Fitting a nanobody to a Rhizobium WYL domain protein

A lysine on one strand of our target, a WYL domain-containing protein from Rhizobium, offers a binder several things at once: a backbone to pair with, a long hydrocarbon stem to lean on, and a charged tip. The starting nanobody meets it with two of its binding loops, CDR2 and CDR3.

Target sequence: MMLGLSLSLTNTALLNHGVHRPAPPVLITQAIQNRCRITCKINGKASVLEPYALYKALDETFLNAVVVYSEKKSLRKFQITKFAVAALSEMVVTNDNFFANWAFDVSSINPEKIIAAIELVAYS

Starting nanobody: QVQLQESGGGLVQAGDSLRLSCAASGRTSSTYTTGWFRQAPGKEREFVAGIFRSSGITHYADFVKGRFTISRDNVKNTVYLQMNSLKPEDTAVYYCAALSAAVLATNEDFYDYWGQGTQVTVSS

Predicted structure:
Amino acid sequence: MMLGLSLSLTNTALLNHGVHRPAPPVLITQAIQNRCRITCKINGKASVLEPYALYKALDETFLNAVVVYSEKKSLRKFQITKFAVAALSEMVVTNDNFFANWAFDVSSINPEKIIAAIELVAYS
Amino acid sequence: QVQLQESGGGLVQAGDSLRLSCAASGRTSSTYTTGWFRQAPGKEREFVAGIFRSSGITHYADFVKGRFTISRDNVKNTVYLQMNSLKPEDTAVYYCAALSAAVLATNEDFYDYWGQGTQVTVSS
């Protein structure tokens, strides 16, 4: 099975000028679908994320992602962090792809609330 | 500026329960996330549980296994950690920490404010 390479989206980055930028949930959905890293600021700190799941909870939108770089260090451990999407600023979807970690488990999220999530192929 | 004060620690026997409290004062409206961490002698400080102030969404370390429950009282600006079925390996200094962004991070480097810690000792 091929993982997620192809038809990446669409002319995303260069056509998005500030006035016409898609809303953050749309950008994050595209990044999840194409397995692209996102750059952003979190609490003022420049960060790089690998987005895994976008979902609703209590009228807010949340993102489960791995932080792979924050401010001053590369982070190598697979460790999901939960973000309210409103806490992310200056978001840019990059062309830098990531390989989804087989340890990802979406089962803790109500499937009726999932907007987008990394889909893993079962290996047997 | 936010100050955090833990209380509720003590010496108990295996199987007992304790409730820790983390009272916040100062500019508490700017703290969105509260987490509990612990540090046993000779070990690194590790994440225990965290909660978003507004939504009440929680996250627990795997070792908790349903034994601990985090909750909050936004009127009192207090976060609680109810610890049930305590084991000797739960012996540690417990710290509360707060973050001014809506991020439920298990990495202590994200947290801006820290309490002084409260000792929990579980004897067999």

All structures and binding outcomes here are computed predictions, not laboratory measurements. Numbering runs sequentially along each chain, without an antibody scheme, and residues are the nanobody's unless marked as the target's.

The lysine is target K82. In CDR3, L104 and A102 form backbone hydrogen bonds with target K82 and A84, while V103 rests on target F83. In CDR2, F52 and I57 lie against target F62. Each round makes substitutions in the baseline, the best design so far.

Round 1 makes S54→R in CDR2 and A105→T in CDR3. The serine only grazes target E60, as the alanine does target T81. Predicted binding is greatly improved, and this becomes the baseline. R54 forms salt bridges with target D59 and E60, while T105 remains in glancing contact. A long, positive side chain reaching an acidic pair is the likelier explanation, though the substitutions are not tested separately.

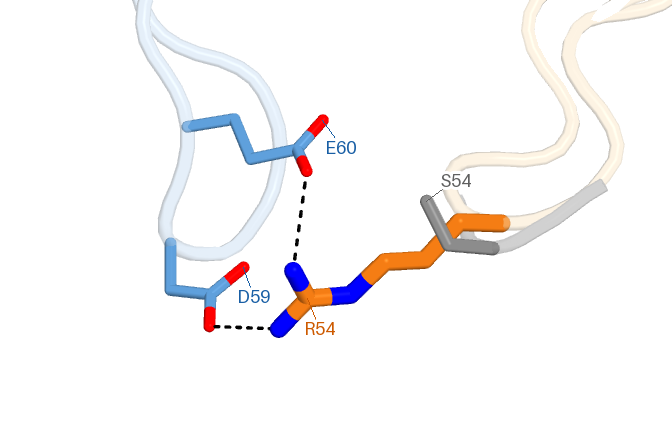
S54→R beside target D59 and E60, with the old side chain gray, the new one orange and target residues blue. Here and below, any dashes link polar atoms that lie close in one sampled model; a bond that most other predictions lack is treated as absent in the text.

Round 2 pairs I57→Y with A101→G in CDR3. The isoleucine sits against target A57 and F62, and the alanine against target N43. The predicted effect is strongly negative, and the nanobody can no longer be placed reliably. Tyrosine may crowd the site, or glycine may loosen the loop.

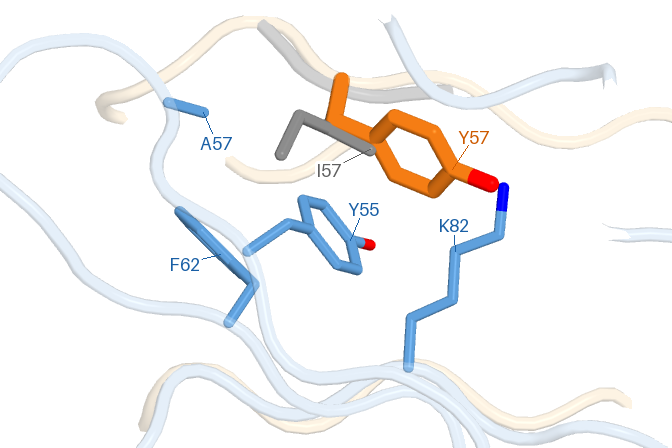
I57→Y, overlaid on the baseline pose, with target Y55, A57, F62 and K82.

Round 3 tries R54→S and T105→N, replacing the arginine that bridges to target D59 and E60 and the threonine that skims target T81. Predicted binding is sharply reduced, with no dependable pose. Losing the salt bridges could contribute, but the starting design docks with serine at 54, so the asparagine may matter too.

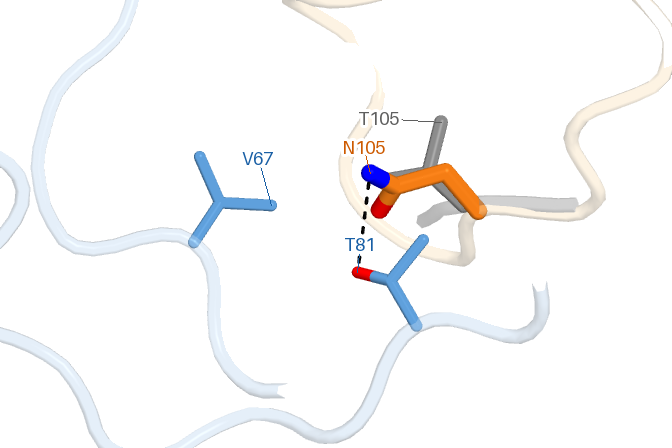
T105→N near target V67 and T81.

In round 4, R54→H comes with F110→N in CDR3. R54 pairs with the target's acidic patch, and F110 lightly touches target K45 and S70. The combination is predicted to destabilize the complex severely, leaving its geometry uncertain. Histidine is shorter than arginine and mostly neutral, and asparagine gives up an aromatic surface, so either could be responsible.

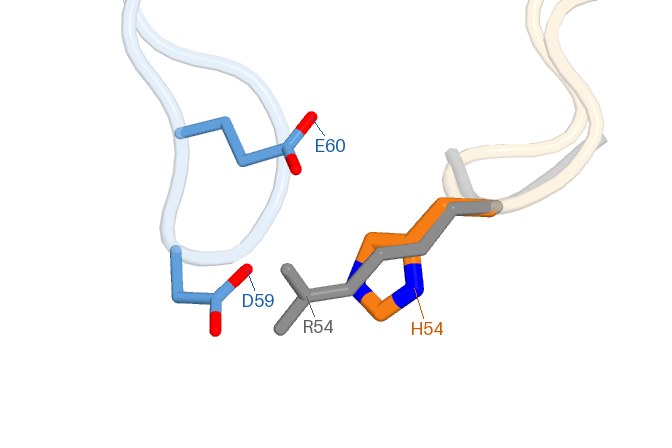
R54→H, superimposed on the baseline pose, beside target D59 and E60.

Round 5 stays in CDR2 with S55→M and I57→E. Both old residues contact target F62, and I57 also meets target A57. Predicted binding is much reduced. M55 spreads over target E60, F62 and A84, and E57 gains a salt bridge to target K82, but R54 loses target E60 and F52 loses target F83. The new contacts may not repay those losses or the cost of putting a charge against an aromatic ring.

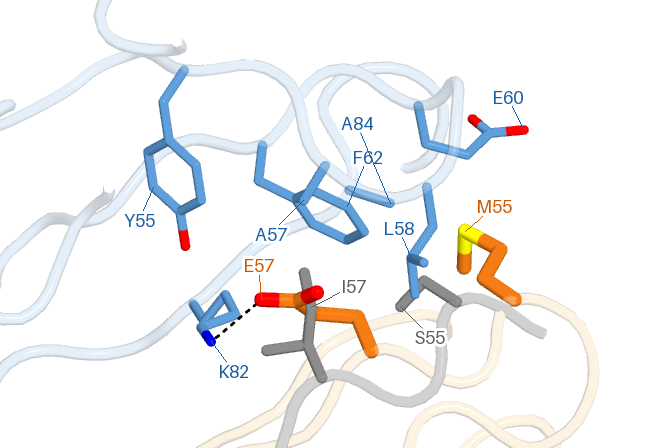
I57→E and S55→M among target Y55, A57, L58, E60, F62, K82 and A84.

Round 6 introduces S100→R and A101→K in CDR3, where the serine brushes target N43 and the alanine rests against it. The predicted effect is large and negative. No trustworthy pose emerges, perhaps because two long, positive neighbors do not fit where small residues approach the target.

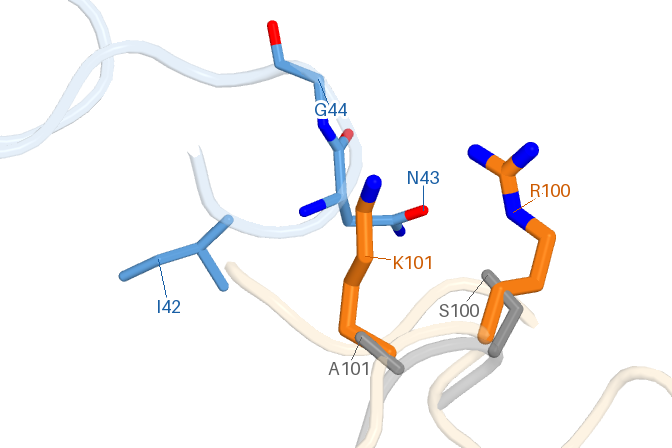
A101→K and S100→R, laid onto the baseline pose, with target I42, N43 and G44.

Round 7 combines R54→G with D109→Y in CDR3. The arginine holds target D59 and E60, while the aspartate sits at the fringe of target K45, E71 and K73. Predicted binding is greatly reduced, and the docking is unresolved. Each substitution removes a charge near opposite charges on the target, a plausible cost.

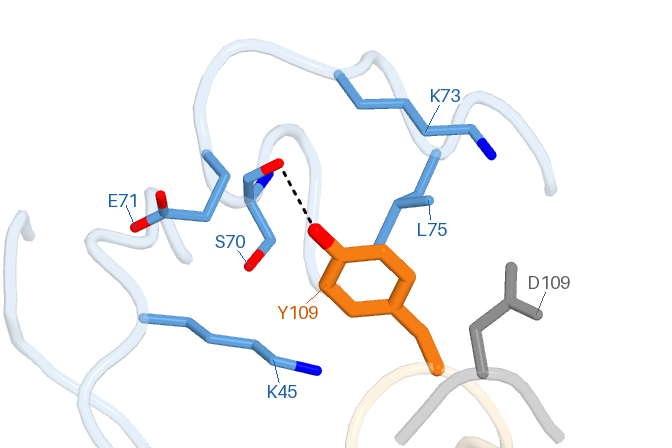
D109→Y with target K45, S70, E71, K73 and L75.

Round 8 makes R54→K, S100→N and T106→N. Alongside the arginine's salt bridges, this alters faint CDR3 contacts from S100 to target N43 and from T106 to target Q79. The set is predicted to destabilize the complex considerably. N100 hydrogen bonds to target N43 and N106 settles against target Q79, but K54 finds no lasting partner and S55 leaves target F62. In this setting, positive charge alone seems insufficient to reproduce arginine's contacts.

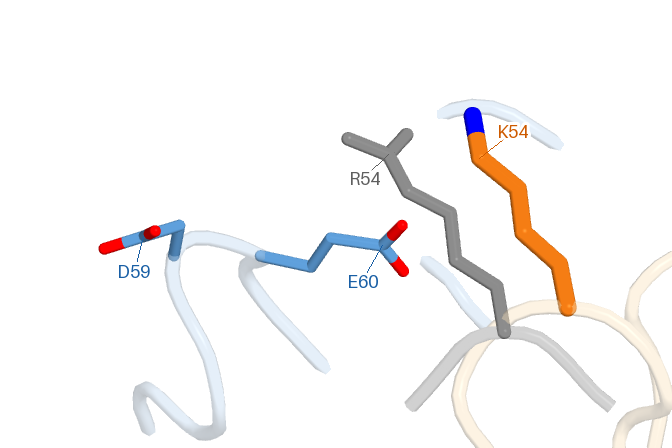
R54→K next to target D59 and E60.

Round 9 tests L104→I and T106→P. L104 pairs through its backbone with target K82, and T106 just reaches target Q79. Predicted binding is improved, and both substitutions carry forward. I104 keeps the backbone bond, and P106 lies against target Q79 and T81, possibly stiffening CDR3 in a useful shape. Elsewhere, I57 gains target L58, H59 bonds to the backbone of target I80, and L99 meets target N43, while F52 and S55 lose target F83 and F62, respectively.

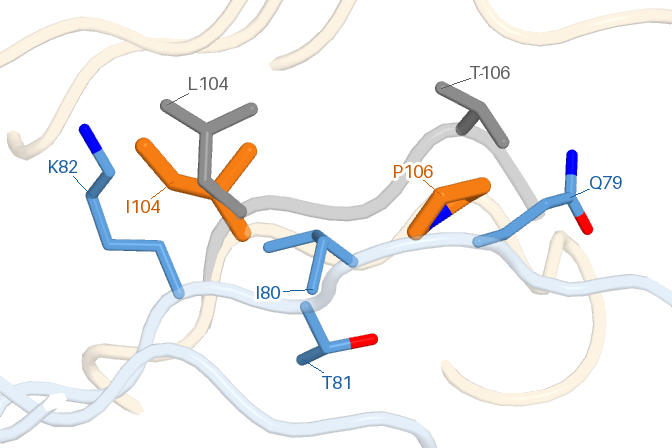
L104→I and T106→P along target Q79, I80, T81 and K82.

Round 10 brings F52→L and I104→A. The phenylalanine leans on target F62 and K82, and the isoleucine shares a backbone bond with that lysine. The predicted effect is heavily negative, with no credible placement. Alanine can make the same backbone bond, so lost side-chain bulk or a weaker preference for strand shape may be the cause.

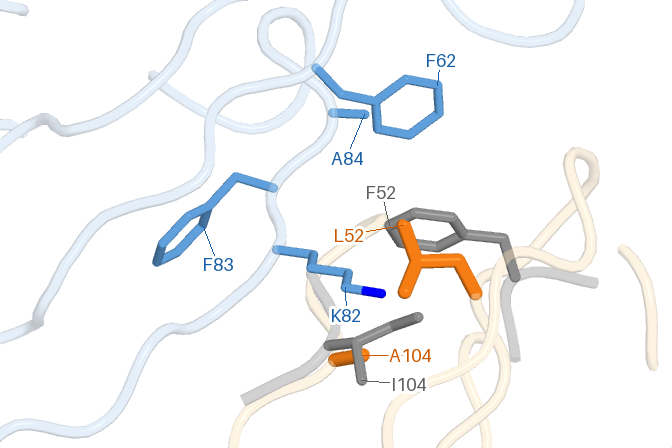
F52→L and I104→A with target F62, K82, F83 and A84.

Round 11 applies R54→G and L99→D. In the current baseline R54 has no persistent target contact, while L99 in CDR3 touches target N43. Predicted binding is reduced by a wide margin, and the pose is uncertain. Aspartate may be poorly accommodated in a leucine's place, or glycine may make CDR2 too flexible.

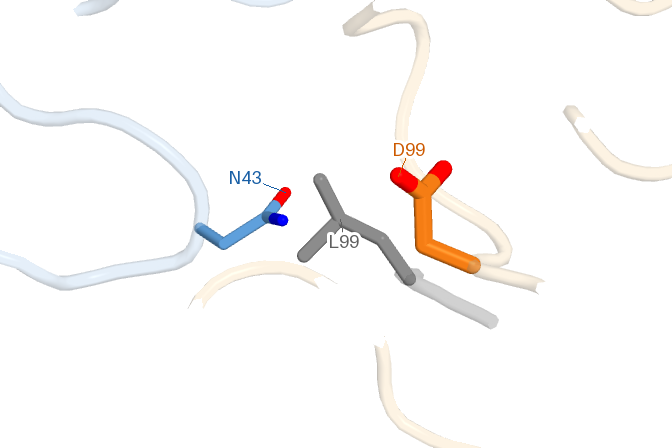
L99→D beside target N43.

Round 12 makes F52→W and I57→G. Both old side chains cover target F62, with F52 also on target K82 and I57 on target L58. This is predicted to destabilize the complex substantially. W52 extends to target F83 and A84, and F110 gains target V67, but G57 holds nothing and L99 slips from target N43. A larger ring apparently cannot make up for the missing isoleucine, and may bring strain of its own.

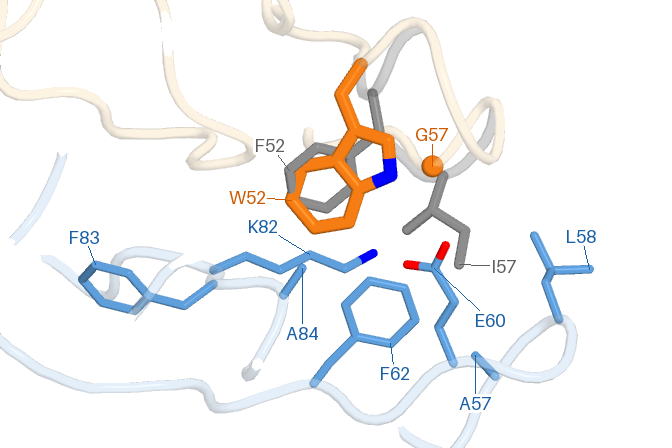
F52→W and I57→G among target A57, L58, E60, F62, K82, F83 and A84.

Round 13 groups R54→A, F110→Y and D112→K. R54 still lacks a regular partner. F110 now lies against target I42, K45 and S70, and both its backbone and D112, also in CDR3, hydrogen bond to target N43. Predicted binding is steeply reduced, without a reliable structure to inspect. Reversing the charge at 112 could break its bond, but the three effects cannot be separated.

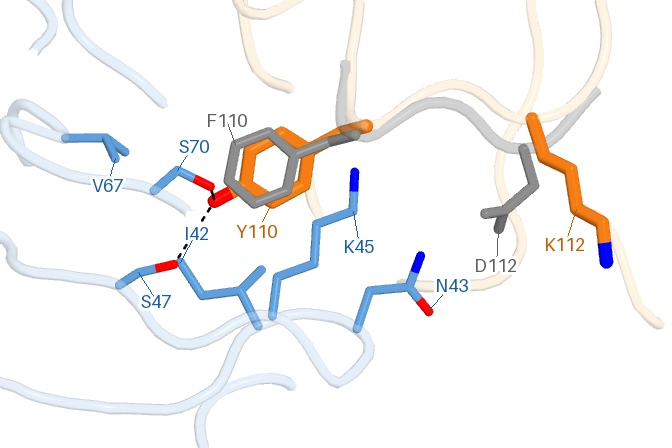
F110→Y and D112→K with target I42, N43, K45, S47, V67 and S70.

Round 14 tries I57→R and P106→D. The isoleucine contacts target L58 and F62, and the proline target Q79 and T81. The predicted effect is strongly negative, and no clear binding arrangement remains. Both substitutions put charges where nonpolar side chains fit, and pulling those charges out of water is probably costly.

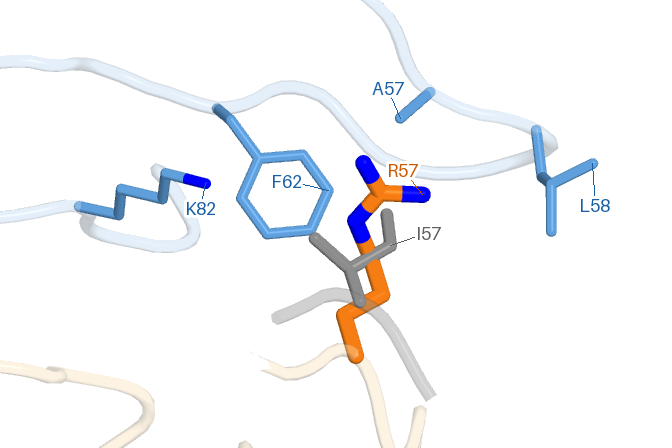
I57→R near target A57, L58, F62 and K82.

Round 15 changes CDR3 with T105→G, N107→T and F110→Y. T105 now hydrogen bonds to target T81, N107 grazes target S70 and L75, and F110 rests on target I42, K45 and S70. The trio is predicted to stabilize the complex and becomes the baseline. Y110 keeps target I42, K45 and the backbone bond to target N43, and adds a hydrogen bond to target S47. G105 and T107 make only light contact, and L99 loses target N43. The tyrosine hydroxyl is an appealing explanation, but the same substitution appears in round 13, so its companions evidently matter.

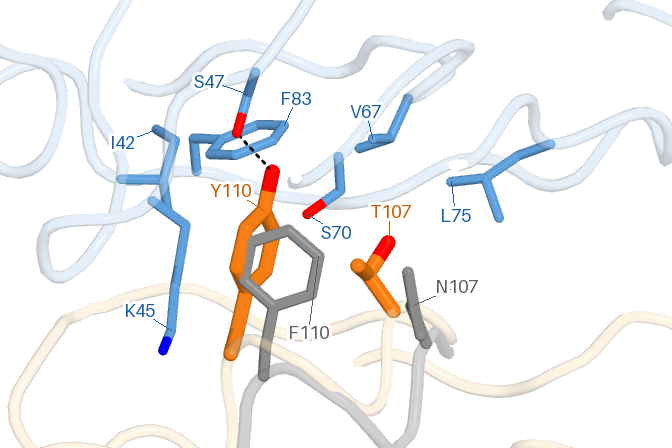
F110→Y and N107→T with target I42, K45, S47, V67, S70, L75 and F83.

Round 16 pairs R53→W in CDR2 with A102→R. R53 has no consistent target contact, and A102 shares a backbone bond with target A84. Predicted binding is improved, and both are kept. R102 preserves that bond, lies along target A84 and forms a salt bridge with target E60, while Y110 gains target V67. Reaching the acidic patch from CDR3 may explain the gain, although W53, which stays off the target, could act indirectly.

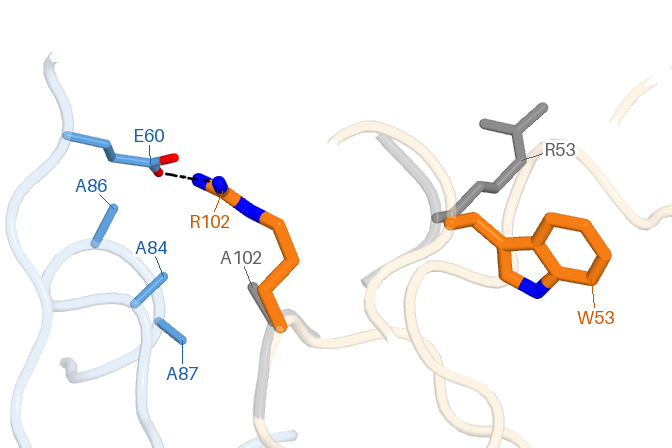
A102→R and R53→W with target E60, A84, A86 and A87.

This design is the best overall, with predicted binding greatly improved over the start and a confidently modelled interface. It carries R53→W, S54→R, A102→R, L104→I, A105→G (by way of threonine), T106→P, N107→T and F110→Y.

Final nanobody: QVQLQESGGGLVQAGDSLRLSCAASGRTSSTYTTGWFRQAPGKEREFVAGIFWRSGITHYADFVKGRFTISRDNVKNTVYLQMNSLKPEDTAVYYCAALSARVIGPTEDYYDYWGQGTQVTVSS

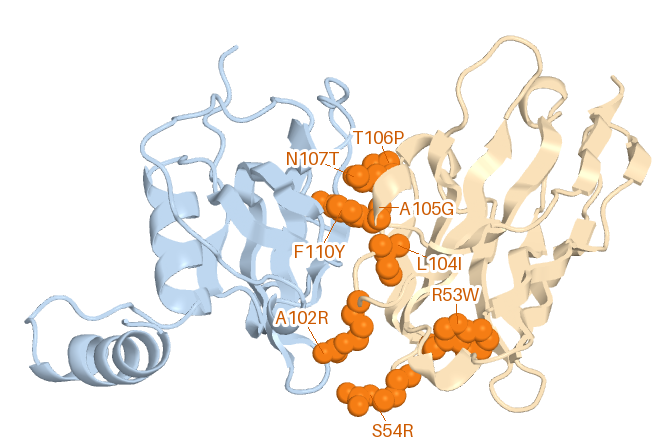
The final complex, with the target pale blue, the nanobody pale orange and side chains that differ from the start as orange spheres.

For this target, the predictions favor a CDR3 whose backbone at 102 and 104 pairs with target A84 and K82, with V103 between them against target I42 and F83. Around that core, they favor arginine at 102 for target E60, proline at 106 against target Q79, tyrosine at 110 reaching target S47, and aspartate at 112 for target N43. In CDR2, they favor nonpolar F52 and I57 over target F62, with T58 and H59 holding target K82. Arginine at 54 is also preferred, although its salt bridges do not persist and the final contacts do not explain its value.

The predictions disfavor designs with charge, tyrosine or glycine at 57, long positive residues at 100 and 101, or smaller side chains at 52 and 104. Each of these was tried alongside other substitutions, so they are cautions about combinations. Extra contacts also bring no assured gain in predicted binding when CDR2 gives up some of its hold around target F62.